# Side-chain swaps in a minibinder against a Streptomyces pentapeptide repeat protein

The target was a pentapeptide repeat protein from Streptomyces sp. TLI_146, or possibly one domain of it.

Target sequence: MGTAVVAAVGALVFNALSAASTSSQIEVTRQGQVTERFSKAVEHLGSAGIDVRLGGVYALGRVMRDSPPDQASVVEVLSAFVRNKAGTAADSVADAPAARAAVRQPGTDMKAALSVLARRNPKHDAPGQRTDLTRTNLSGFDLRGMDLHDADLGGADLRGANLRVVNLSGADLGFANLTGADLLLADLRGAQAFGAKFTDARLDDAHLENARLLDLTGAHVNEGTTGLQGRRP

Starting binder sequence: SELEELKRRLEELKREVERHERENPEEPAFFAIMNRSIAHLEERLEKGGDPENLRFLIETLEELLEIFEDFVEEKRREEQ

The two are predicted to dock like this:
Amino acid sequence: MGTAVVAAVGALVFNALSAASTSSQIEVTRQGQVTERFSKAVEHLGSAGIDVRLGGVYALGRVMRDSPPDQASVVEVLSAFVRNKAGTAADSVADAPAARAAVRQPGTDMKAALSVLARRNPKHDAPGQRTDLTRTNLSGFDLRGMDLHDADLGGADLRGANLRVVNLSGADLGFANLTGADLLLADLRGAQAFGAKFTDARLDDAHLENARLLDLTGAHVNEGTTGLQGRRP
Amino acid sequence: SELEELKRRLEELKREVERHERENPEEPAFFAIMNRSIAHLEERLEKGGDPENLRFLIETLEELLEIFEDFVEEKRREEQ
């Protein structure tokens, strides 16, 4: 084998090995950058500064877009962030009749977290994953126009919440307490409401098509409420 | 008439929502909510419902658009 042929083969092998090594290094670097961004964003959620927490929320939104396999973890983190900001249902007075909670305003960070969760691509969720707001104290919150579609609000305390124009389509409201909640113009299409309490809730002009196990005892409806299908307060 | 005034007010709100939708394409869920609610109110106005009730519904949506404007401004400030 001549010297020129040996050198040519050696160069071809070297170039192939260099290209393969470079491609592997790019992928490892990319994964490390996503992992670092994820960890940094989570740290920012714990900050005392709302501006830093808000930046963390949006950074997690970008992690979901850049790395769909990480979406399940981001959804869990953002759901926990919202639950932590709101508190647990155990922290509130259970079954207070028609009580109106003091008005609570969600911070911009909490609203941003819910927005990021709402606009995600559900195809990248873990099987059966939902925004998990189960047993969360949302009583008295001003949640007007928020998008909570397909969220799991099982056992949540929503007493006296301002839910005007909220999107609760497909949500799980099992055993949620909506006593005295204002659901004017709310979208409840396809929601599951087994055991939920709607006493003194306002459902005027709300949309109830295909809602399941909805007990409207003590609720208020008007001629603009759609999808009643024989269900009456 | 009062109903005709409310119809014009709702049409103005609809135009403002359309403008904000063009300016904020990353918030499609909010505009889906607003557009559905506006369509519902248009139907209620055609049926000639109680003007005071209809005014309250329109005002509710107008307030919601203002809340959205504040949210977008805060979001833009944090991204800069």
């Amino acid at each position: 084998m001549g010297t020129a042929v040996v050198a040519a083969v050696g160069a071809l092998v070297f170039n192939a090995l260099s290209a393969a090594s470079t491609s592997s290094q790019i992928e490892v670097t990319r994964q490390g950058q996503v992992t670092e961004r994820f960890s940094k964003a989570v740290e920012h959620l714990g900050s005392a500064g709302i501006d830093v927490r808000l930046g963390g929320v949006y950074a997690l939104g970008r992690v979901m877009r850049d790395s769909p396999p990480d979406q399940a973890s981001v959804v869990e983190v953002l759901s926990a962030f919202v639950r932590n900001k709101a508190g647990t249902a155990a922290d509130s007075v259970a079954d207070a009749p028609a009580a109106r909670a003091a008005v609570r305003q969600p911070g911009t960070d909490m609203k941003a977290a819910l927005s990021v969760l709402a606009r995600r691509n559900p195809k990248h969720d873990a099987p059966g994953q939902r925004t998990d707001l189960t047993r969360t104290n949302l009583s008295g919150f001003d949640l007007r126009g928020m998008d909570l579609h397909d969220a799991d609000l099982g056992g949540a305390d929503l007493r006296g919440a301002n839910l005007r124009v909220v999107n609760l389509s497909g949500a799980d409201l099992g055993f949620a307490n909506l006593t005295g909640a204002d659901l004017l113009l709310a979208d409840l299409r396809g929601a599951q409401a087994f055991g939920a309490k709607f006493t003194d809730a306002r459902l005027d002009d709300a949309h109830l098509e295909n809602a399941r196990l909805l007990d409207l005892t003590g609720a208020h409806v008007n001629e603009g409420t759609t999808g009643l299908q024989g269900r009456r307060p | 008439s009062e109903l005709e005034e409310l119809k014009r007010r709702l049409e103005e709100l609809k135009r403002e929502v359309e403008r904000h939708e063009r300016e904020n394409p990353e918030e499609p869920a909010f505009f889906a909510i607003m557009n559905r609610s506006i369509a519902h109110l248009e139907e209620r106005l055609e049926k000639g419902g109680d003007p005071e009730n209809l005014r309250f519904l329109i005002e509710t949506l107008e307030e919601l658009l203002e809340i959205f404007e504040d949210f977008v401004e805060e979001k833009r400030r944090e991204e800069q």

All structures here were computed rather than measured, so every effect on binding is a prediction.

## Helix 2 and the far end of helix 3

The first mutant combined three swaps in the binder: arginine 44 to lysine, glutamate 74 to alanine and arginine 77 to tyrosine. By the score it was far inferior to the starting design, which remained the incumbent, the best design so far.

Arg44, on helix 2, had formed salt bridges with the target's Asp205 and Glu223. On helix 3, Glu74 had rested against the target's Thr108, while Arg77 had no consistent partner. The mutant could not be placed reliably on the target. Lysine keeps the charge but lacks arginine's broad guanidinium group, which may matter for bridging two acids, although no single swap could be blamed.

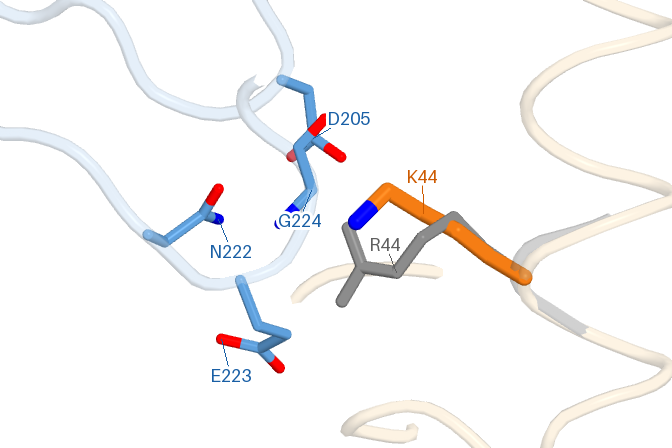
Arginine 44 to lysine near target Asp205 and Glu223, with the mutant laid onto the earlier design's pose, the old side chain in gray, the new one in orange and target residues in blue. Throughout, dashed lines are the polar contacts of just the one model drawn; the discussion ignores those that don't recur across predictions.

Changing glutamate 78 to phenylalanine made the modelled interaction stronger. Near the end of the binder's helix 3, the glutamate had touched the target's Leu54 but sat close to its Asp51, an acid beside an acid. Phenylalanine packed against Asp51, Leu54, Gly55 and Tyr58, all on a helical part of the target.

The swap probably both relieved repulsion and covered more surface, since glycine leaves room for a flat ring. The binder's Glu27 lost a hydrogen bond to the target's Ser115, but the mutant still became the incumbent.

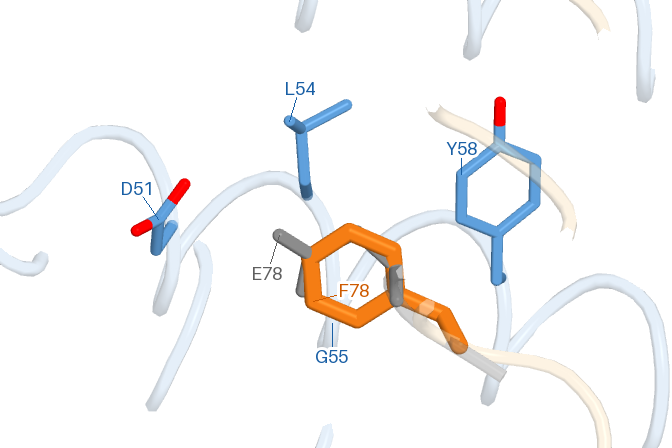
Glutamate 78 to phenylalanine beside target Asp51, Leu54, Gly55 and Tyr58, with the old binder laid onto the new pose.

Swapping phenylalanine 71 to methionine, two turns back along the same helix, was expected to hurt. The ring had lain against the target's Ala112 and Ser115, whereas methionine only grazed Ser115. A slender, flexible chain seemed to cover these small residues less well. A new contact between the binder's Phe56 and the target's Arg164 did not compensate, and Phe71 stayed.

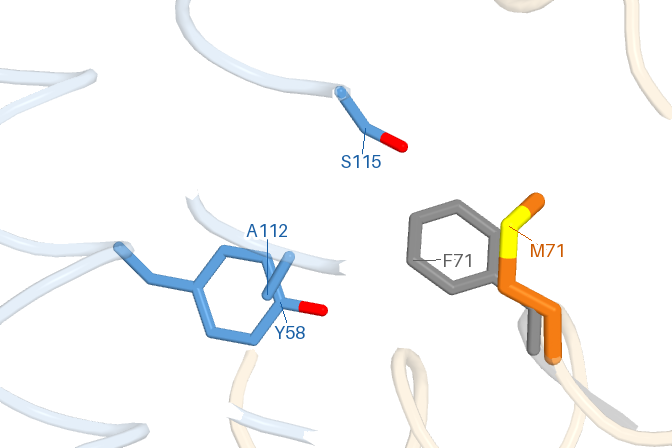
Phenylalanine 71 to methionine, with target Tyr58, Ala112 and Ser115.

## The hydrophobic face of helix 3

With leucine 64 changed to tyrosine, the modelled interaction became much weaker. The binder's leucine had nestled against Arg144, Gly145 and Val165 in the target's loops. Tyrosine kept the latter two contacts and hydrogen-bonded to the Gly145 backbone, but no longer packed on Arg144.

The binder's Phe56, Leu61 and Ile67 all picked up contacts, so the contacts alone did not explain the drop. The larger ring may have been hard to accommodate. The incumbent kept its leucine.

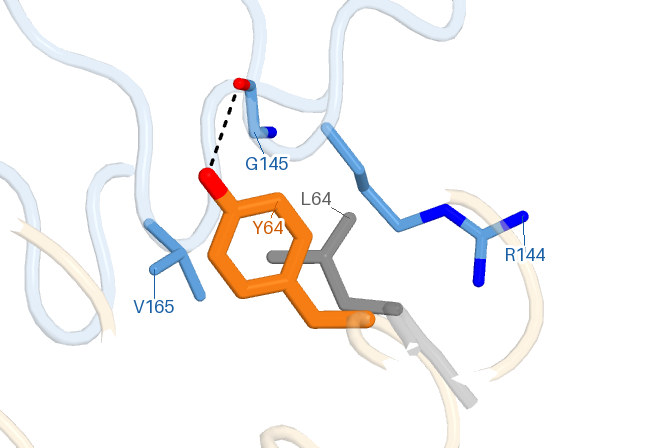
Leucine 64 to tyrosine, with target Arg144, Gly145 and Val165.

The next mutant, leucine 61 to phenylalanine, was expected to hurt badly and was set aside. One turn from position 64, the binder's Leu61 had packed against the target's Val165. With phenylalanine, no dependable binding arrangement emerged, so there were no new contacts to inspect. Both residues are hydrophobic, which suggested that size or shape was the obstacle.

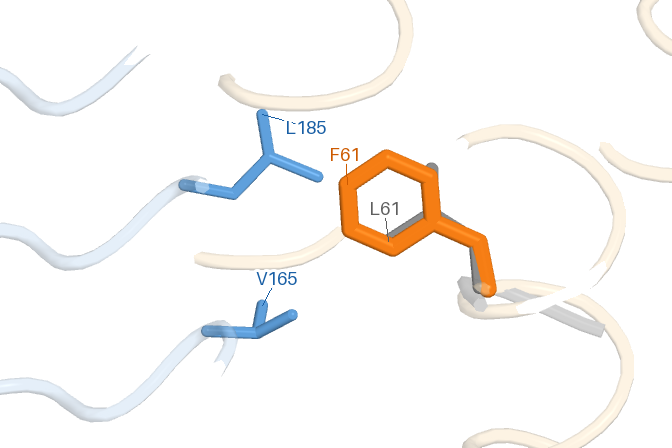
Leucine 61 to phenylalanine near target Val165 and Leu185, with the mutant laid onto the earlier design's pose.

Changing phenylalanine 71 to leucine gave a binder inferior to the incumbent by the score. Leucine gave up the ring's packing on the target's Ala112 and Ser115 and only brushed Tyr58 and Ser115. As with methionine, the binder's Phe56 gained a contact with the target's Arg164, to no net benefit. Two smaller hydrophobic residues had now fallen short, suggesting that this position needed the ring's reach and breadth.

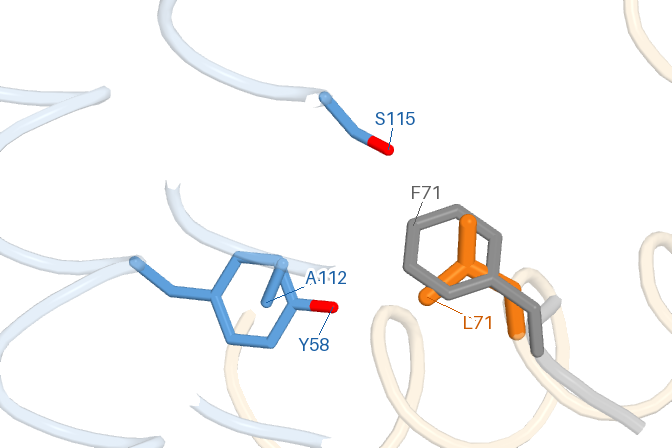
Phenylalanine 71 to leucine, with target Tyr58, Ala112 and Ser115.

Swapping isoleucine 67 to tryptophan greatly weakened the modelled interaction, and the swap was dropped. The binder's isoleucine had made only glancing contact with the target's Arg144. Tryptophan, for all its bulk, merely skimmed Arg144 and Lys111.

Elsewhere, the binder's Asn53 gained a hydrogen bond to the target's Arg202, and its Glu74 was no longer close to the target's Asp51. Both changes looked favorable, leaving the size of the loss unexplained.

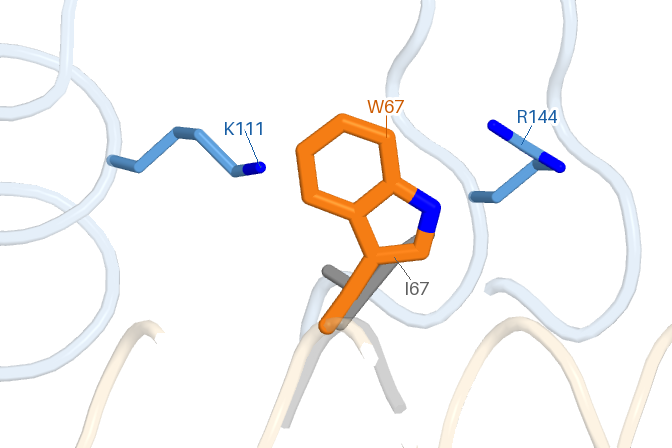
Isoleucine 67 to tryptophan, with target Lys111 and Arg144.

## Charged and polar positions across the interface

Changing arginine 44 to valine produced a mutant far inferior by the score, so the arginine stayed. It had paired with the target's Asp205 and Glu223 and packed along Glu223 and Gly224. Short, uncharged valine can form no salt bridge, and the modelled complex lost any well-defined arrangement. This swap isolated position 44 and pointed to the arginine as an anchor on the target's acidic loops.

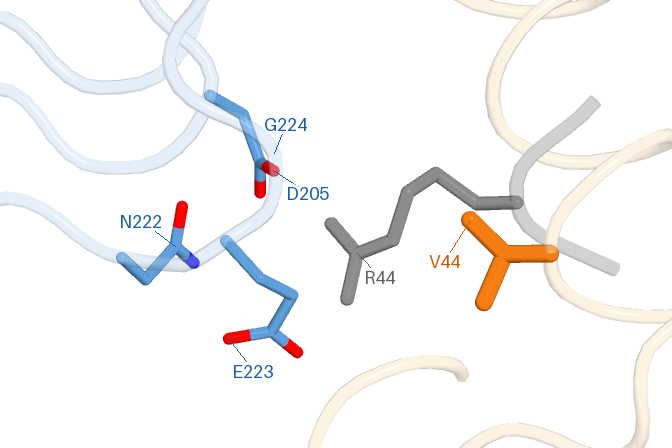
Arginine 44 to valine, with target Asp205, Asn222, Glu223 and Gly224.

Swapping glutamate 27 to lysine was expected to hurt severely. In the incumbent, this residue in the binder's loop before helix 2 formed a salt bridge with the target's Arg119. The mutant could not be positioned with any certainty. Reversing the charge presumably turned attraction into repulsion, and Glu27 was retained.

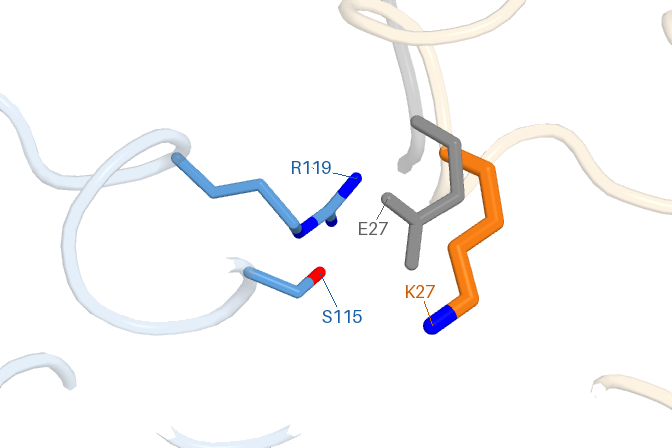
Glutamate 27 to lysine, with target Ser115 and Arg119.

The mutant with asparagine 53 changed to histidine was superior by the score. Near the start of the binder's helix 3, the asparagine had lacked a stable partner. Histidine formed hydrogen bonds with the target's Asp205 and Asn222, beside the site held by the binder's Arg44.

Its ring reaches slightly farther and can both donate and accept hydrogen bonds, which likely suited these polar loops. The new incumbent carried His53 together with Phe78.

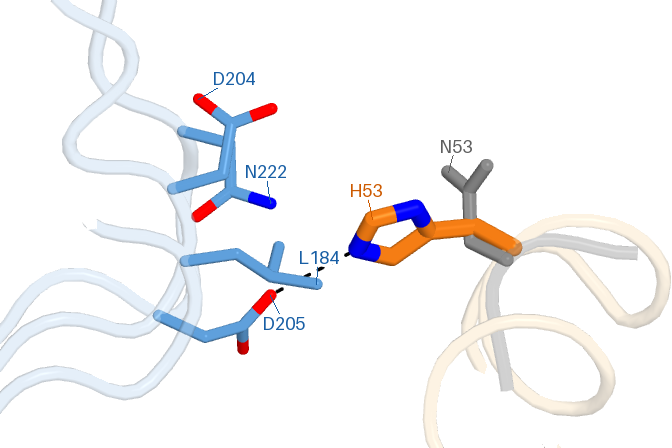
Asparagine 53 to histidine, with target Leu184, Asp204, Asp205 and Asn222.

Changing glutamate 79 to aspartate left the modelled interaction essentially unchanged. Neither residue, in the binder's tail just beyond helix 3, made lasting contact with the target. Shortening a side chain there while keeping its charge had little to act on, and the incumbent stood.

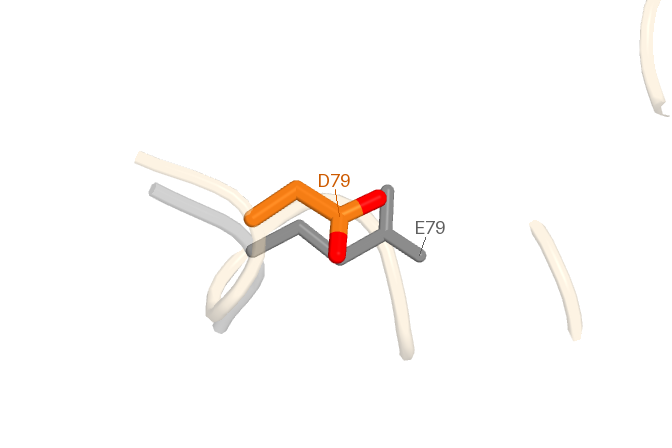
Glutamate 79 to aspartate, with no target residue close enough to be drawn.

## The surface facing the target's loops

Swapping leucine 64 to threonine was expected neither to help nor to hurt, and it was not adopted. The smaller residue kept the contact with the target's Val165 but let go of Arg144 and Gly145. Meanwhile the binder's Leu61 settled against the target's Leu185, and its Ile67 against Arg144. These neighbors may have made up the difference, so leucine's full set of contacts appeared dispensable.

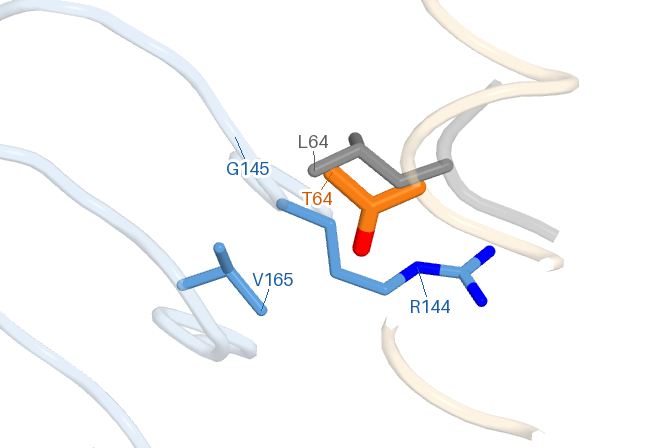
Leucine 64 to threonine, with target Arg144, Gly145 and Val165.

Leucine 64 to tyrosine was then tried in the His53 background, where it proved far inferior by the score. Tyrosine again hydrogen-bonded to the backbone of the target's Gly145 and packed on Gly145 and Val165, without leucine's Arg144 contact. The binder's Leu61 gained a contact with the target's Leu185, while its Arg36 lost a hydrogen bond to the target's His207.

Threonine had also given up Arg144 at no apparent cost, so excess bulk was the likelier problem. Leu64 remained.

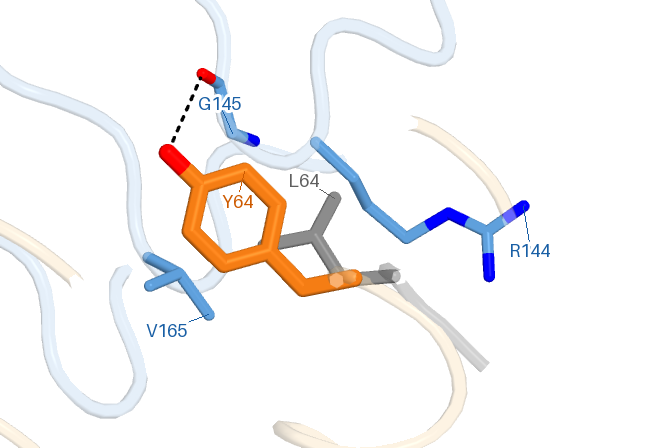
Leucine 64 to tyrosine in the His53 background, with target Arg144, Gly145 and Val165.

Another mutant joined arginine 36 to lysine, arginine 44 to isoleucine and phenylalanine 56 to tryptophan. Together they were expected to hurt greatly, and none was carried forward.

On the binder's helix 2, Arg36 had formed a salt bridge with the target's Asp187 and a hydrogen bond with His207, despite lying near the positive Arg189. On helix 3, Phe56 had packed against the target's Leu184 and Arg202. The mutant yielded no trustworthy complex. Given the valine result, losing Arg44's salt bridges might have been enough, so little could be learned about the other two swaps.

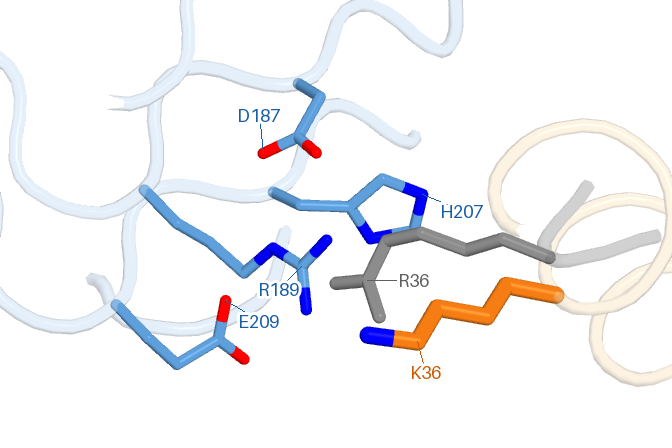
Arginine 36 to lysine, with target Asp187, Arg189, His207 and Glu209.

When leucine 57 was changed to glutamine, the modelled interaction got far weaker. This residue on the binder's helix 3 had packed against the target's Leu184, Leu185 and Asp205. Glutamine still touched both leucines and hydrogen-bonded to Asp205, while the binder's Arg36 lost its bond to the target's His207.

Burying an amide against two leucines probably cost more, in water stripped away, than the new bond repaid. The incumbent kept Leu57.

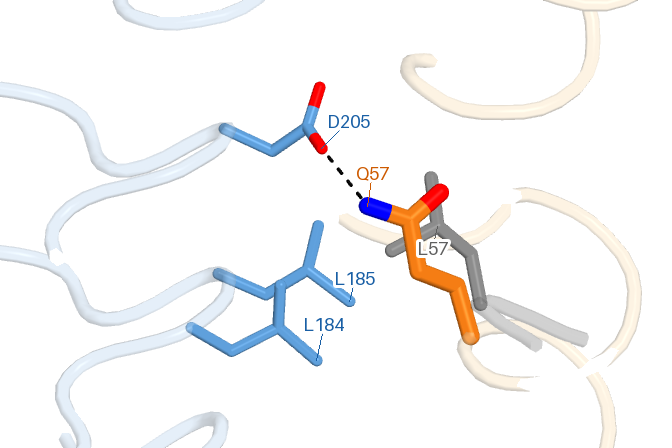
Leucine 57 to glutamine, with target Leu184, Leu185 and Asp205.

A mutant combining alanine 29 to glutamine, isoleucine 33 to threonine and phenylalanine 56 to glutamate was expected to help, and it became the incumbent. On the binder's helix 2, contacts thinned. Ala29 had packed on the target's Asp147, and Ile33 on its Val165 and Asn167, whereas Gln29 only brushed Asp147 and Thr33 only brushed Val165.

On helix 3, Glu56 kept the phenylalanine's contact with the target's Leu184 and formed salt bridges with Arg164 and Arg202. The binder's Thr60 also gained a hydrogen bond to Arg164. An acid between two arginines was a plausible source of the gain, but no mutant tested it alone. The bond between the binder's Arg36 and the target's His207 disappeared here too, so it did not seem essential.

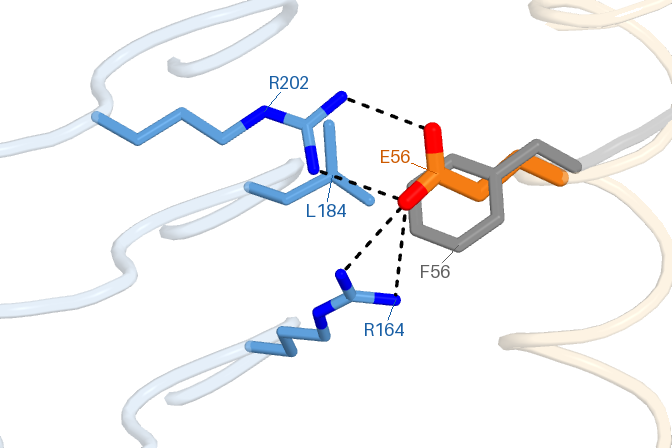
Phenylalanine 56 to glutamate, with target Arg164, Leu184 and Arg202.

## What the predictions favor against this target

That incumbent was the best design overall, carrying Gln29, Thr33, His53, Glu56 and Phe78. It was far superior to the starting binder by the score, and its interface was predicted with confidence.

Final binder sequence: SELEELKRRLEELKREVERHERENPEEPQFFATMNRSIAHLEERLEKGGDPEHLRELIETLEELLEIFEDFVEEKRRFEQ

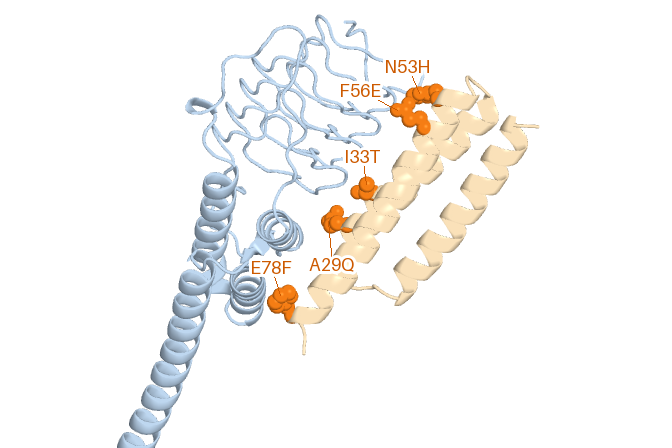
The whole final complex, with the target in pale blue, the binder in pale orange and the side chains that differ from the start as orange spheres.

On the target's loops, the predictions favored matched polar groups around a compact hydrophobic center. The binder's Arg44 bridged the target's Asp205 and Glu223, and its His53 bonded to Asp205 and Asn222. The binder's Glu56 met the target's Arg164 and Arg202, though its benefit was seen only alongside other swaps. Two more salt bridges, binder Arg36 to target Asp187 and binder Glu63 to target Arg144, persisted without being tested alone. In the center, leucines at binder positions 57 and 61 suited the target's Leu184, Leu185 and Val165, while position 64 accepted leucine or threonine.

On the target's helices, the predictions favored aromatic rings at binder positions 71 and 78, against the target's Ser115 and its patch from Asp51 to Tyr58. They also favored an acid at binder position 27, facing the target's Arg119.

The modelled outcomes argued against losing Arg44, reversing the charge at 27, putting a polar amide at 57, trading the ring at 71 for a smaller chain, or leaving an acid at 78. Large aromatics at 61, 64 and 67 were also disfavored, even when they brought an extra hydrogen bond.